# Fitting a helical minibinder to a polar β-sheet

A β-sheet face covered in threonines, glutamines and carboxylates is an awkward thing to bind. Water already satisfies these groups, so a partner must replace the hydrogen bonds it displaces while covering the scattered nonpolar patches. That is the problem posed by our target, the UPF0311 protein GCM10017566_18300 from Amycolatopsis.

Target sequence: MCVPPPRAGGSRRGGPLFPAPALEYVATVVVELGAPLDFGETPDGHHRVVPITGGTVDGPELSGAVQPGGADWQRVLPDGTTLVEARYTLELETTEPARLVAVTSTGLRTGPPDVLAALARDEEVDVATYYFRLCIRATTANATHGWLNTSLLVATAERTALQVRYDMHRMS

Starting minibinder, 73 residues: SEEEERRERRRLMDRMSDVLARMAKSGDQPERVAELREEMRKAILGRASVEELEELLARIEAALAEQRARRAQ

Predicted structure:
Amino acid sequence: MCVPPPRAGGSRRGGPLFPAPALEYVATVVVELGAPLDFGETPDGHHRVVPITGGTVDGPELSGAVQPGGADWQRVLPDGTTLVEARYTLELETTEPARLVAVTSTGLRTGPPDVLAALARDEEVDVATYYFRLCIRATTANATHGWLNTSLLVATAERTALQVRYDMHRMS
Amino acid sequence: SEEEERRERRRLMDRMSDVLARMAKSGDQPERVAELREEMRKAILGRASVEELEELLARIEAALAEQRARRAQ
């Protein structure tokens, strides 16, 4: 006996108009980080820039490496919430001539103060105890991966000492 | 099978990333860390075999052990 699919929502009584977006796993990305460049408190708040020094991309829809040279531009709020804005390049494992993907990532990391303090000390912290989420756009001239150009992507992310790891999903 | 190879390849890449991050955290020999990262990048982009990745991991692990031995002297 097959389980029937959920009914598409269309409700006059306050429920959703549409089914929840589906998420399809694309790849896991490991971003290697350099030492933070900490600006301290500026008139525009507490700013940091974290260099990106490399990394890997591995998954059913996307495989390759993270190019060194990008960065994450961060704003640290008074409660320790960190707003992230990263730009970097992926190099695809491909025989096609267009091998580069430009990535723009925005998001935030937040949680209880003691958890955020532990992360700041580079302690191992259970990813379930804090909230770290990314919204991702990408662009490429690669023919096989043209779907990147017209996709919104999201991720659950983990921060360790000199890495960010994230599971990237496309919203479909 | 291809799926088993993909999972093993991923395990090896995750392990190499982990060891390199540990080496980088000490701040010791940053040029050596950068060289090993470049070797890893080239191996991934060139679709290195599981055997080639295992050999690279062994070299990366040896480099960490050498770093620790020097620091402990």

All structures and binding outcomes here come from computation, not experiment.

At the outset, the binder's first helix sets Arg9 against target Glu93, Arg10 against target Thr28 and Asp58, and Lys25 against target Leu162. Its second helix reaches target Thr53 and the stretch around Gly64. Each variant is built on the best design so far, the template.

## 1. Met13→Arg, Arg37→Thr, Leu45→Lys

When these mutations are modeled, the complex is strongly destabilized, and no reliable pose emerges. In the template, Met13 rests on target Asp58, Arg37 hydrogen-bonds to target Thr53, and Leu45 covers target Gly64, Ala65 and Glu91. Threonine may lack the reach and lysine may resist burial, but their effects cannot be separated.

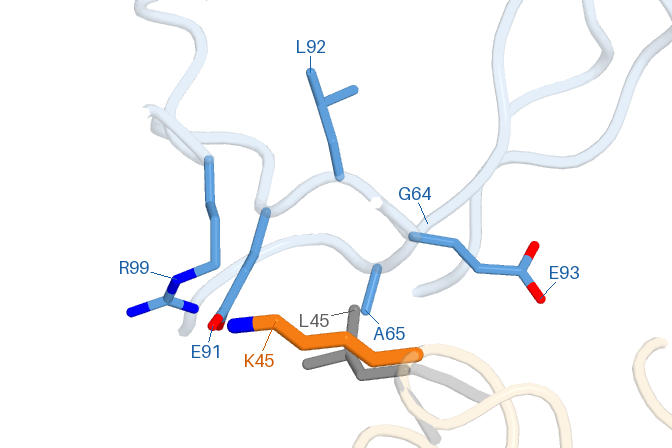
Leu45→Lys laid onto the template's pose, with the old side chain gray, the new one orange, and target residues including Gly64, Ala65 and Glu91 blue. These views use one predicted model apiece and draw its polar contacts as dashes; the text follows the consensus of the predictions, so the two can differ.

## 2. Ser17→Lys, Ala21→Asn, Ile44→Ser

With these three in place, predicted affinity falls sharply, and the binder's position becomes uncertain. The template's small Ser17 and Ala21 graze target Glu32 and Gln163, so the replacements may fit poorly there. On helix 2, serine also removes most of the nonpolar surface that Ile44 lays over target Gly64.

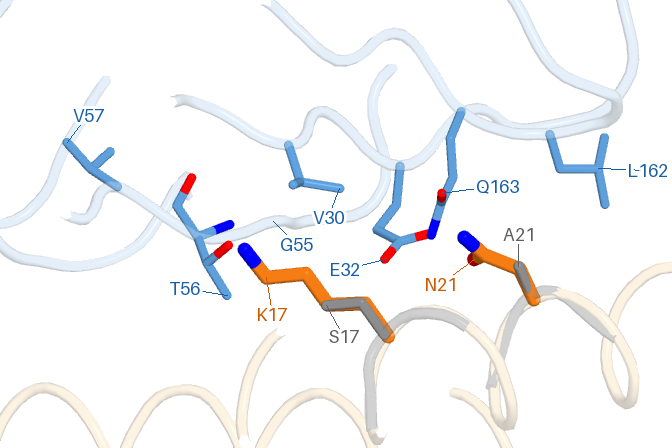
Ser17→Lys and Ala21→Asn laid onto the template's pose, beside target Glu32, Leu162 and Gln163.

## 3. Arg10→Lys, Asp14→Leu, Ile44→His, Leu45→Phe

This set appears to impair predicted binding severely, leaving no dependable geometry. It alters Arg10, which forms a salt bridge with target Asp58, and Asp14, which skims target Val30. It also puts rings where Ile44 and Leu45 meet target Gly64, a surface that may suit aliphatic side chains better.

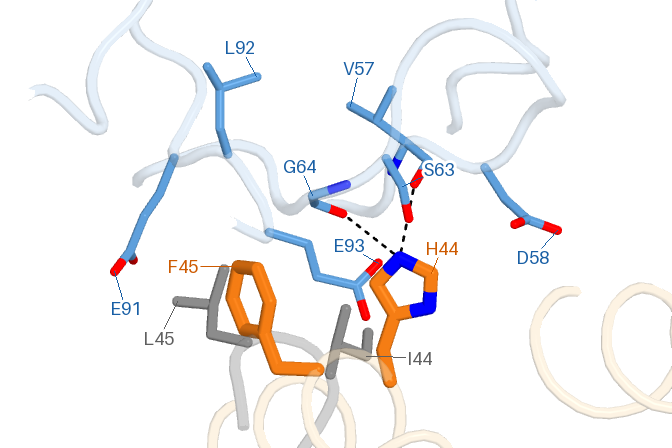
Leu45→Phe and Ile44→His, with target Gly64, Glu91 and Glu93.

## 4. Met13→Lys, Ala21→Thr, Met40→His, Val50→Pro

With these mutations, the binder is predicted to grip the target far better, and it becomes the template. Where Met13 simply leaned on target Asp58, Lys13 forms salt bridges with both that residue and target Glu93. Thr21 turns alanine's glancing contact into packing against target Leu162 and Gln163 and hydrogen-bonds to the latter, as binder Asp18 now does too.

Binder Arg37 loses its hydrogen bond to target Thr53, and binder Arg47 its salt bridge to target Glu93. His40, like the methionine, only brushes target Thr56, and Pro50 in helix 3 makes no lasting contact. Lys13 and Thr21 are the likeliest contributors, though neither is introduced alone.

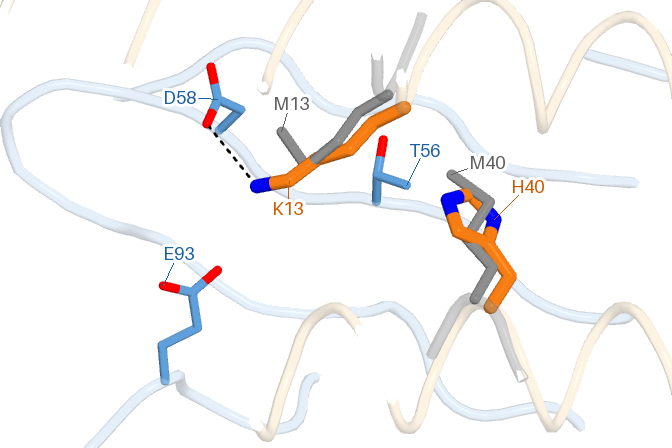
Met13→Lys and Met40→His, with target Thr56, Asp58 and Glu93.

## 5. Thr21→Val

Compared with the template, Thr21→Val produces much looser computed binding. Valine has nearly threonine's shape, with a methyl for the hydroxyl. It still meets target Leu162 and picks up target Glu32, but lets go of target Gln163, which also loses its hydrogen bond with binder Asp18. The hydroxyl probably supports a small polar network.

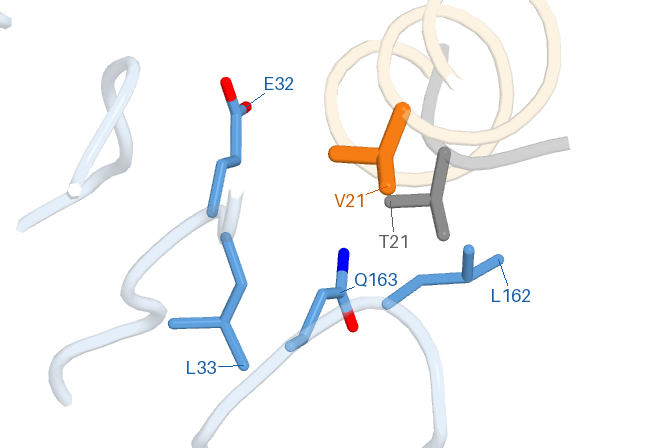
Thr21→Val, with target Glu32, Leu162 and Gln163.

## 6. Lys13→Phe, Thr21→Gln, Arg37→Gln, His40→Gln

Relative to the template, these changes make a far poorer predicted binder, with no settled placement. Neutral side chains cannot reproduce the salt bridges from Lys13 to target Asp58 and Glu93, or from Arg37 to target Glu32. Gln21 is polar but may be too long to stand in for threonine.

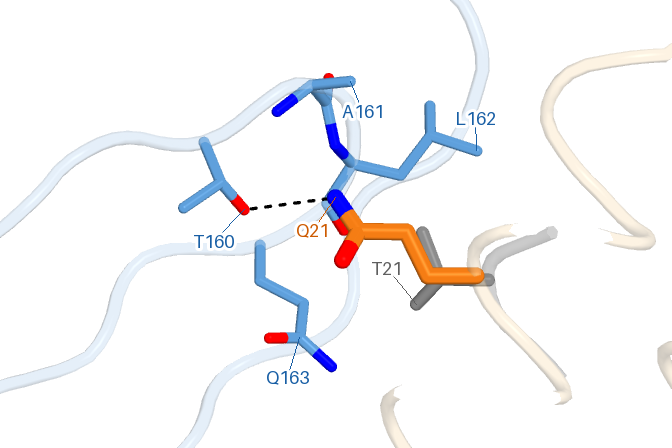
Thr21→Gln, with target Ala161, Leu162 and Gln163.

## 7. Leu45→Pro

Modeling Leu45→Pro greatly destabilizes the complex, and the binder cannot be placed reliably. Proline lacks leucine's reach across target Gly64, Ala65 and Glu91, and has no backbone NH to donate within helix 2. Lost packing, a distorted helix or both could be responsible.

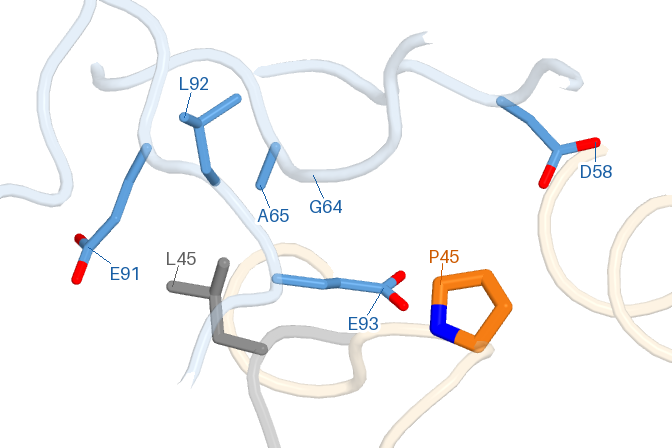
Leu45→Pro laid onto the template's pose, near target Gly64, Ala65 and Glu91.

## 8. Asp18→Arg, Lys25→Arg, Ile44→Val

After these mutations, computed affinity is much worse. Arg18 touches target Gln163 without aspartate's hydrogen bond and brings positive charge close to target Arg165, which is probably repulsive. The shorter Val44 keeps target Thr56 but loses target Gly64 and Glu93. Arg25 gains hydrogen bonds to the target backbone at Gly34 and Ala161, but binder Thr21 gives up its bond to target Gln163.

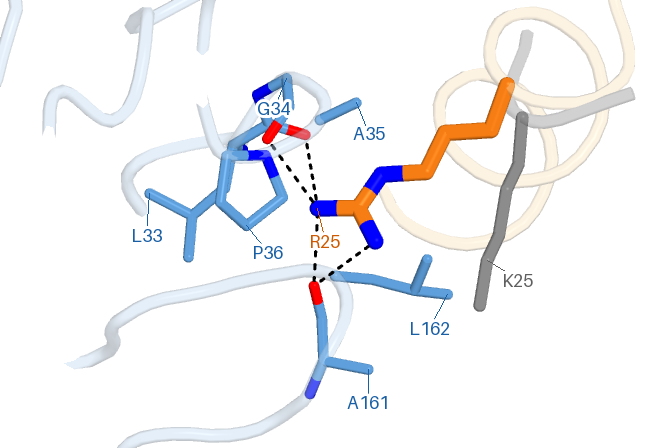
Lys25→Arg, with the template laid onto the new pose, near target Gly34, Ala161 and Leu162.

## 9. Ser17→Lys, Thr21→Val, Ala24→Ile, Arg41→Thr

Together these appear to weaken modeled binding greatly, and no trustworthy pose remains. The template's Ser17 and Thr21 hydrogen-bond to target Glu32 and Gln163 respectively, and both hydroxyls are removed. Also gone is the charge that pairs Arg41 with target Glu91, while Ile24 adds bulk near target Leu162. The valine, harmful alone, may explain much of this.

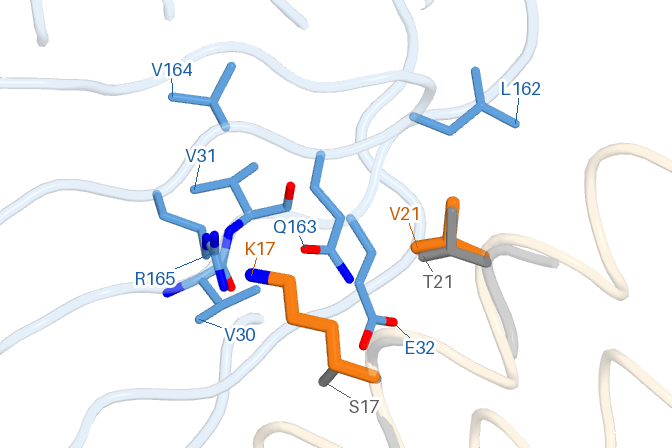
Ser17→Lys and Thr21→Val laid onto the template's pose, beside target Glu32, Leu162 and Gln163.

## 10. Asp14→Leu, Ala24→Leu, Lys25→Gly, Arg37→Ala

With this set, the binder's predicted grip is far worse. Ala37 abandons arginine's contacts with target Glu32 and Thr53, and Gly25 loses lysine's contact with target Ala161, perhaps loosening helix 1 as well. Both leucines merely skim the target, so their nonpolar surface seems to buy little.

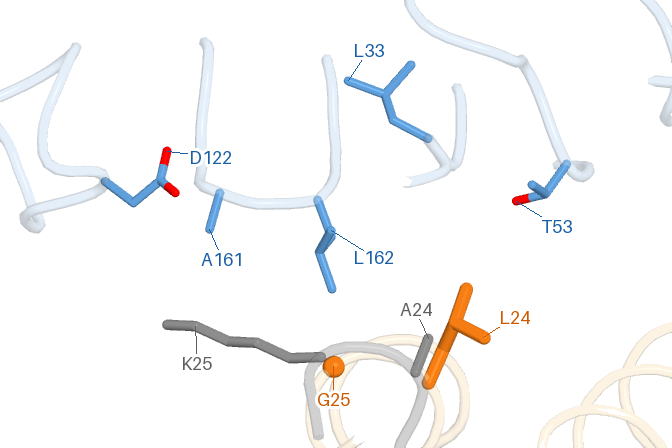
Lys25→Gly and Ala24→Leu, with target Leu33, Thr53, Ala161 and Leu162.

## 11. Asp14→Met, Asp18→His, His40→Trp

Against the template, these mutations give much looser predicted binding and an unresolved pose. Asp14 and His40 make only marginal contact beforehand, whereas Asp18 hydrogen-bonds to target Gln163. Losing that carboxylate or crowding target Thr56 with tryptophan could matter, but no single mutation can be blamed.

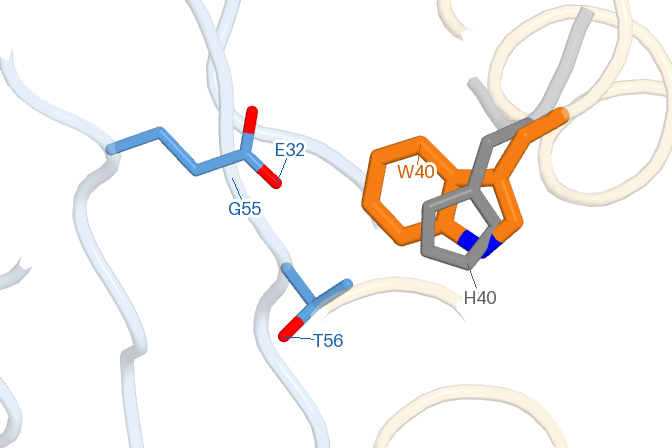
His40→Trp, with target Glu32, Gly55 and Thr56.

## 12. Thr21→Met

Thr21→Met makes a much poorer binder than the template in the calculation. Methionine still lies against target Leu162 and Gln163, but the glutamine's hydrogen bonds with binder residues 21 and 18 disappear. As with valine, packing seems unable to replace the hydroxyl.

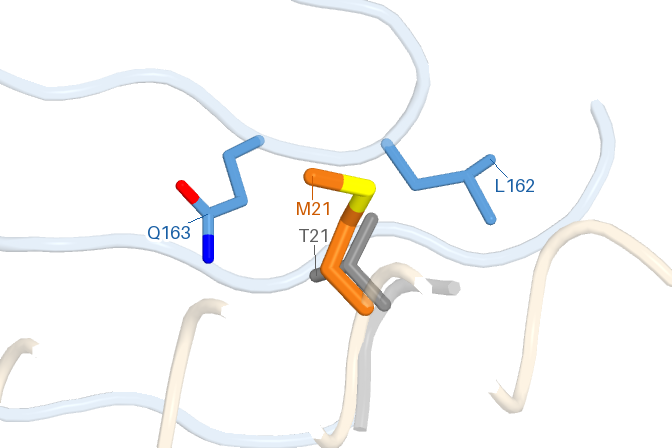
Thr21→Met, with target Leu162 and Gln163.

## 13. Arg6→Thr, Arg10→Asn, His40→Gln, Ile44→Lys

When these are modeled, the complex is heavily destabilized and has no clear arrangement. Arg6 and His40 are peripheral in the template. The likelier costs are Arg10's salt bridge to target Asp58 and the arrival of a charge where Ile44 covers target Thr56, Gly64 and Glu93. A nearby glutamate need not make a packing site hospitable to lysine.

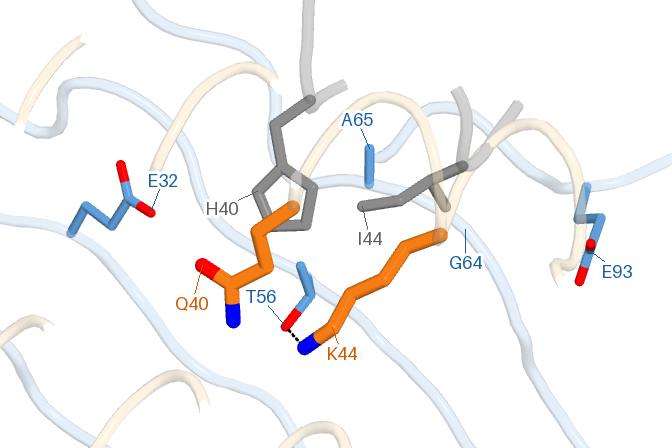
Ile44→Lys and His40→Gln, with target Thr56, Gly64 and Glu93.

## 14. Lys25→Arg, Arg37→Gln, Arg47→Lys

Here predicted affinity drops steeply. Arg25 trades target Ala161 for Leu162, and the loop residue Lys47 settles against target Glu93, but Gln37 loses hold of target Glu32 and Thr53. The links from binder Lys13 to target Glu93 and binder Asp18 to target Gln163 also break. Removing Arg37 is a plausible cause, though not an isolated one.

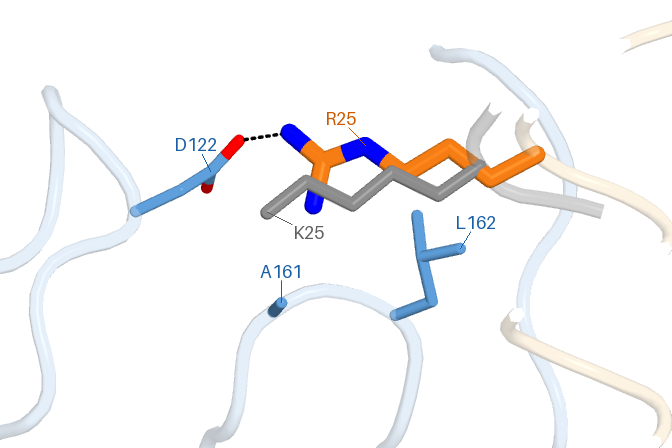
Lys25→Arg, with target Asp122, Ala161 and Leu162.

## 15. Arg22→Glu

Arg22→Glu appears to improve predicted binding and is carried into the template. Neither side chain at this helix 1 position steadily touches the target. Elsewhere, binder Arg41 gains contact with target Pro68 and loses its salt bridge to target Glu91. The contacts do not explain the gain.

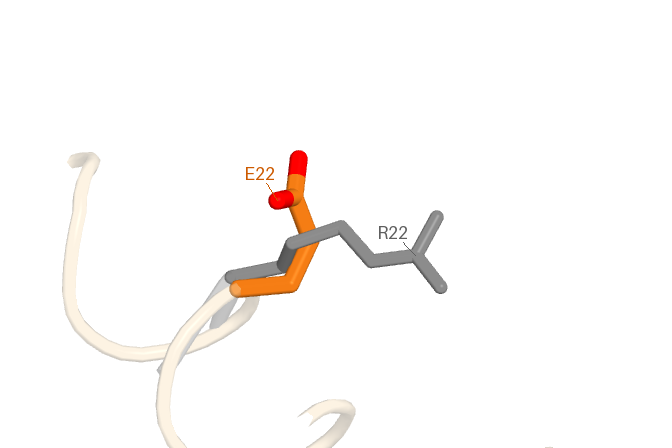
Arg22→Glu, with no target residue close enough to draw.

## 16. Lys13→Asn, Ser17→Lys, Arg37→Phe

With these mutations, the binder is expected to grip far worse, and its pose is undetermined. In the template, Lys13 pairs with target Asp58 and Glu93, while Ser17 and Arg37 converge on target Glu32. Lys17 could in principle pair with that glutamate, but may be too long for the space serine occupies.

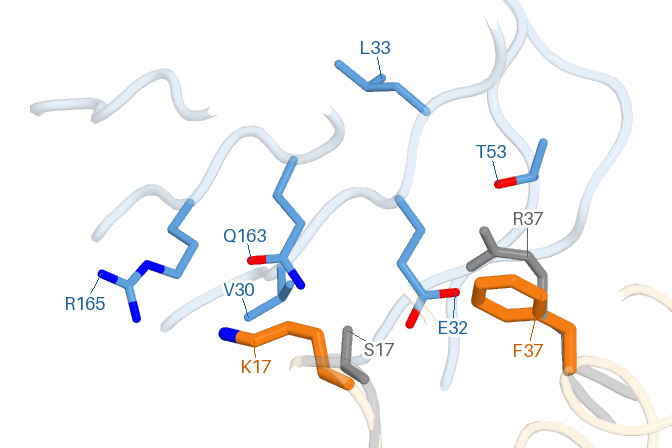
Arg37→Phe and Ser17→Lys laid onto the template's pose, near target Glu32, Thr53 and Gln163.

## 17. Ser1→Gly, Arg10→Lys, Asp14→Met

Compared with the template, this combination produces tighter computed binding and is kept. Where Asp14 hardly reached the sheet, Met14 lies against target Val30 and Arg165. Lys10 preserves the hydrogen bonds to target Tyr25 and Thr28, though not the salt bridge to target Asp58, and Gly1 stays off the interface.

Methionine's flexible, nonpolar chain is the most appealing explanation, but it is not tested alone. Lys10 and Met14 each occur in a much poorer variant earlier, so a bad combination need not condemn all its members.

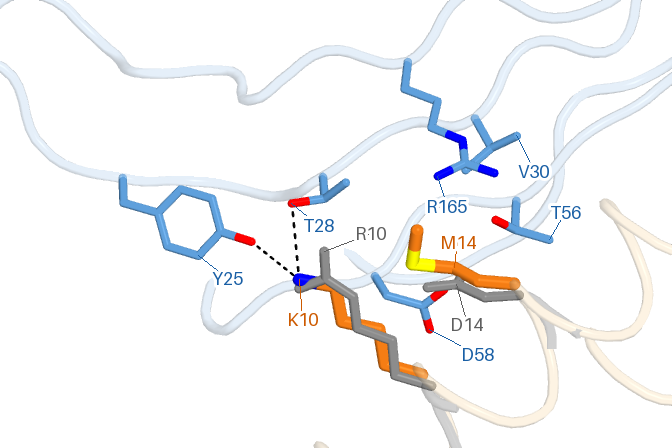
Arg10→Lys and Asp14→Met, with target Tyr25, Thr28, Val30, Asp58 and Arg165.

## What this target wants

Variant 17 is the best design, with a confidently modeled interface and far better predicted binding than the start.

Final sequence: GEEEERRERKRLKMRMSDVLTEMAKSGDQPERVAELREEHRKAILGRASPEELEELLARIEAALAEQRARRAQ

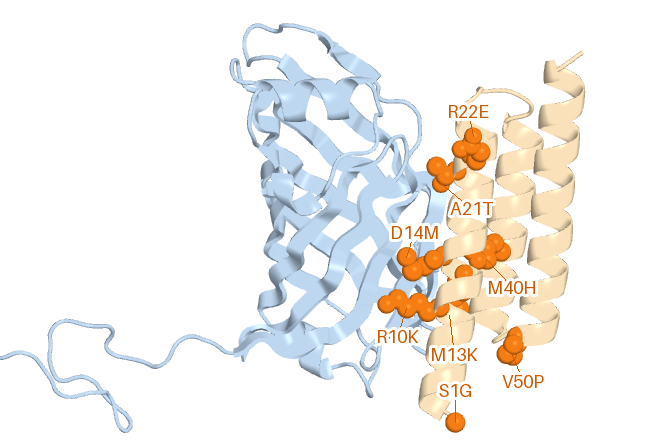
The final complex, with the target pale blue, the binder pale orange and side chains that differ from the start as orange spheres.

Along binder helix 1, the predictions favor positive side chains at 9, 10 and 13, facing the region of target Asp58 and Glu93, and they accommodate methionine at 14 over target Val30. Further along they favor short polar groups: Ser17, Asp18 and Thr21 all hydrogen-bond to target Gln163, and Asp18 also pairs with target Arg165. Thr21 has the firmest support, since either valine or methionine alone is very costly.

On helix 2, they favor arginine at 37, reaching target Glu32 and Thr53, and sizeable aliphatic residues at 44 and 45 around target Gly64 and Ala65. Off the interface, they prefer glutamate to arginine at binder position 22.

The clearest things to avoid in the binder are losing the hydroxyl at 21 and putting proline at 45. On the weaker evidence of combined mutations, the predictions also disfavor lysine at 17, positive charge at 18, neutral residues at 13 or 37, and polar or charged replacements at 44 and 45.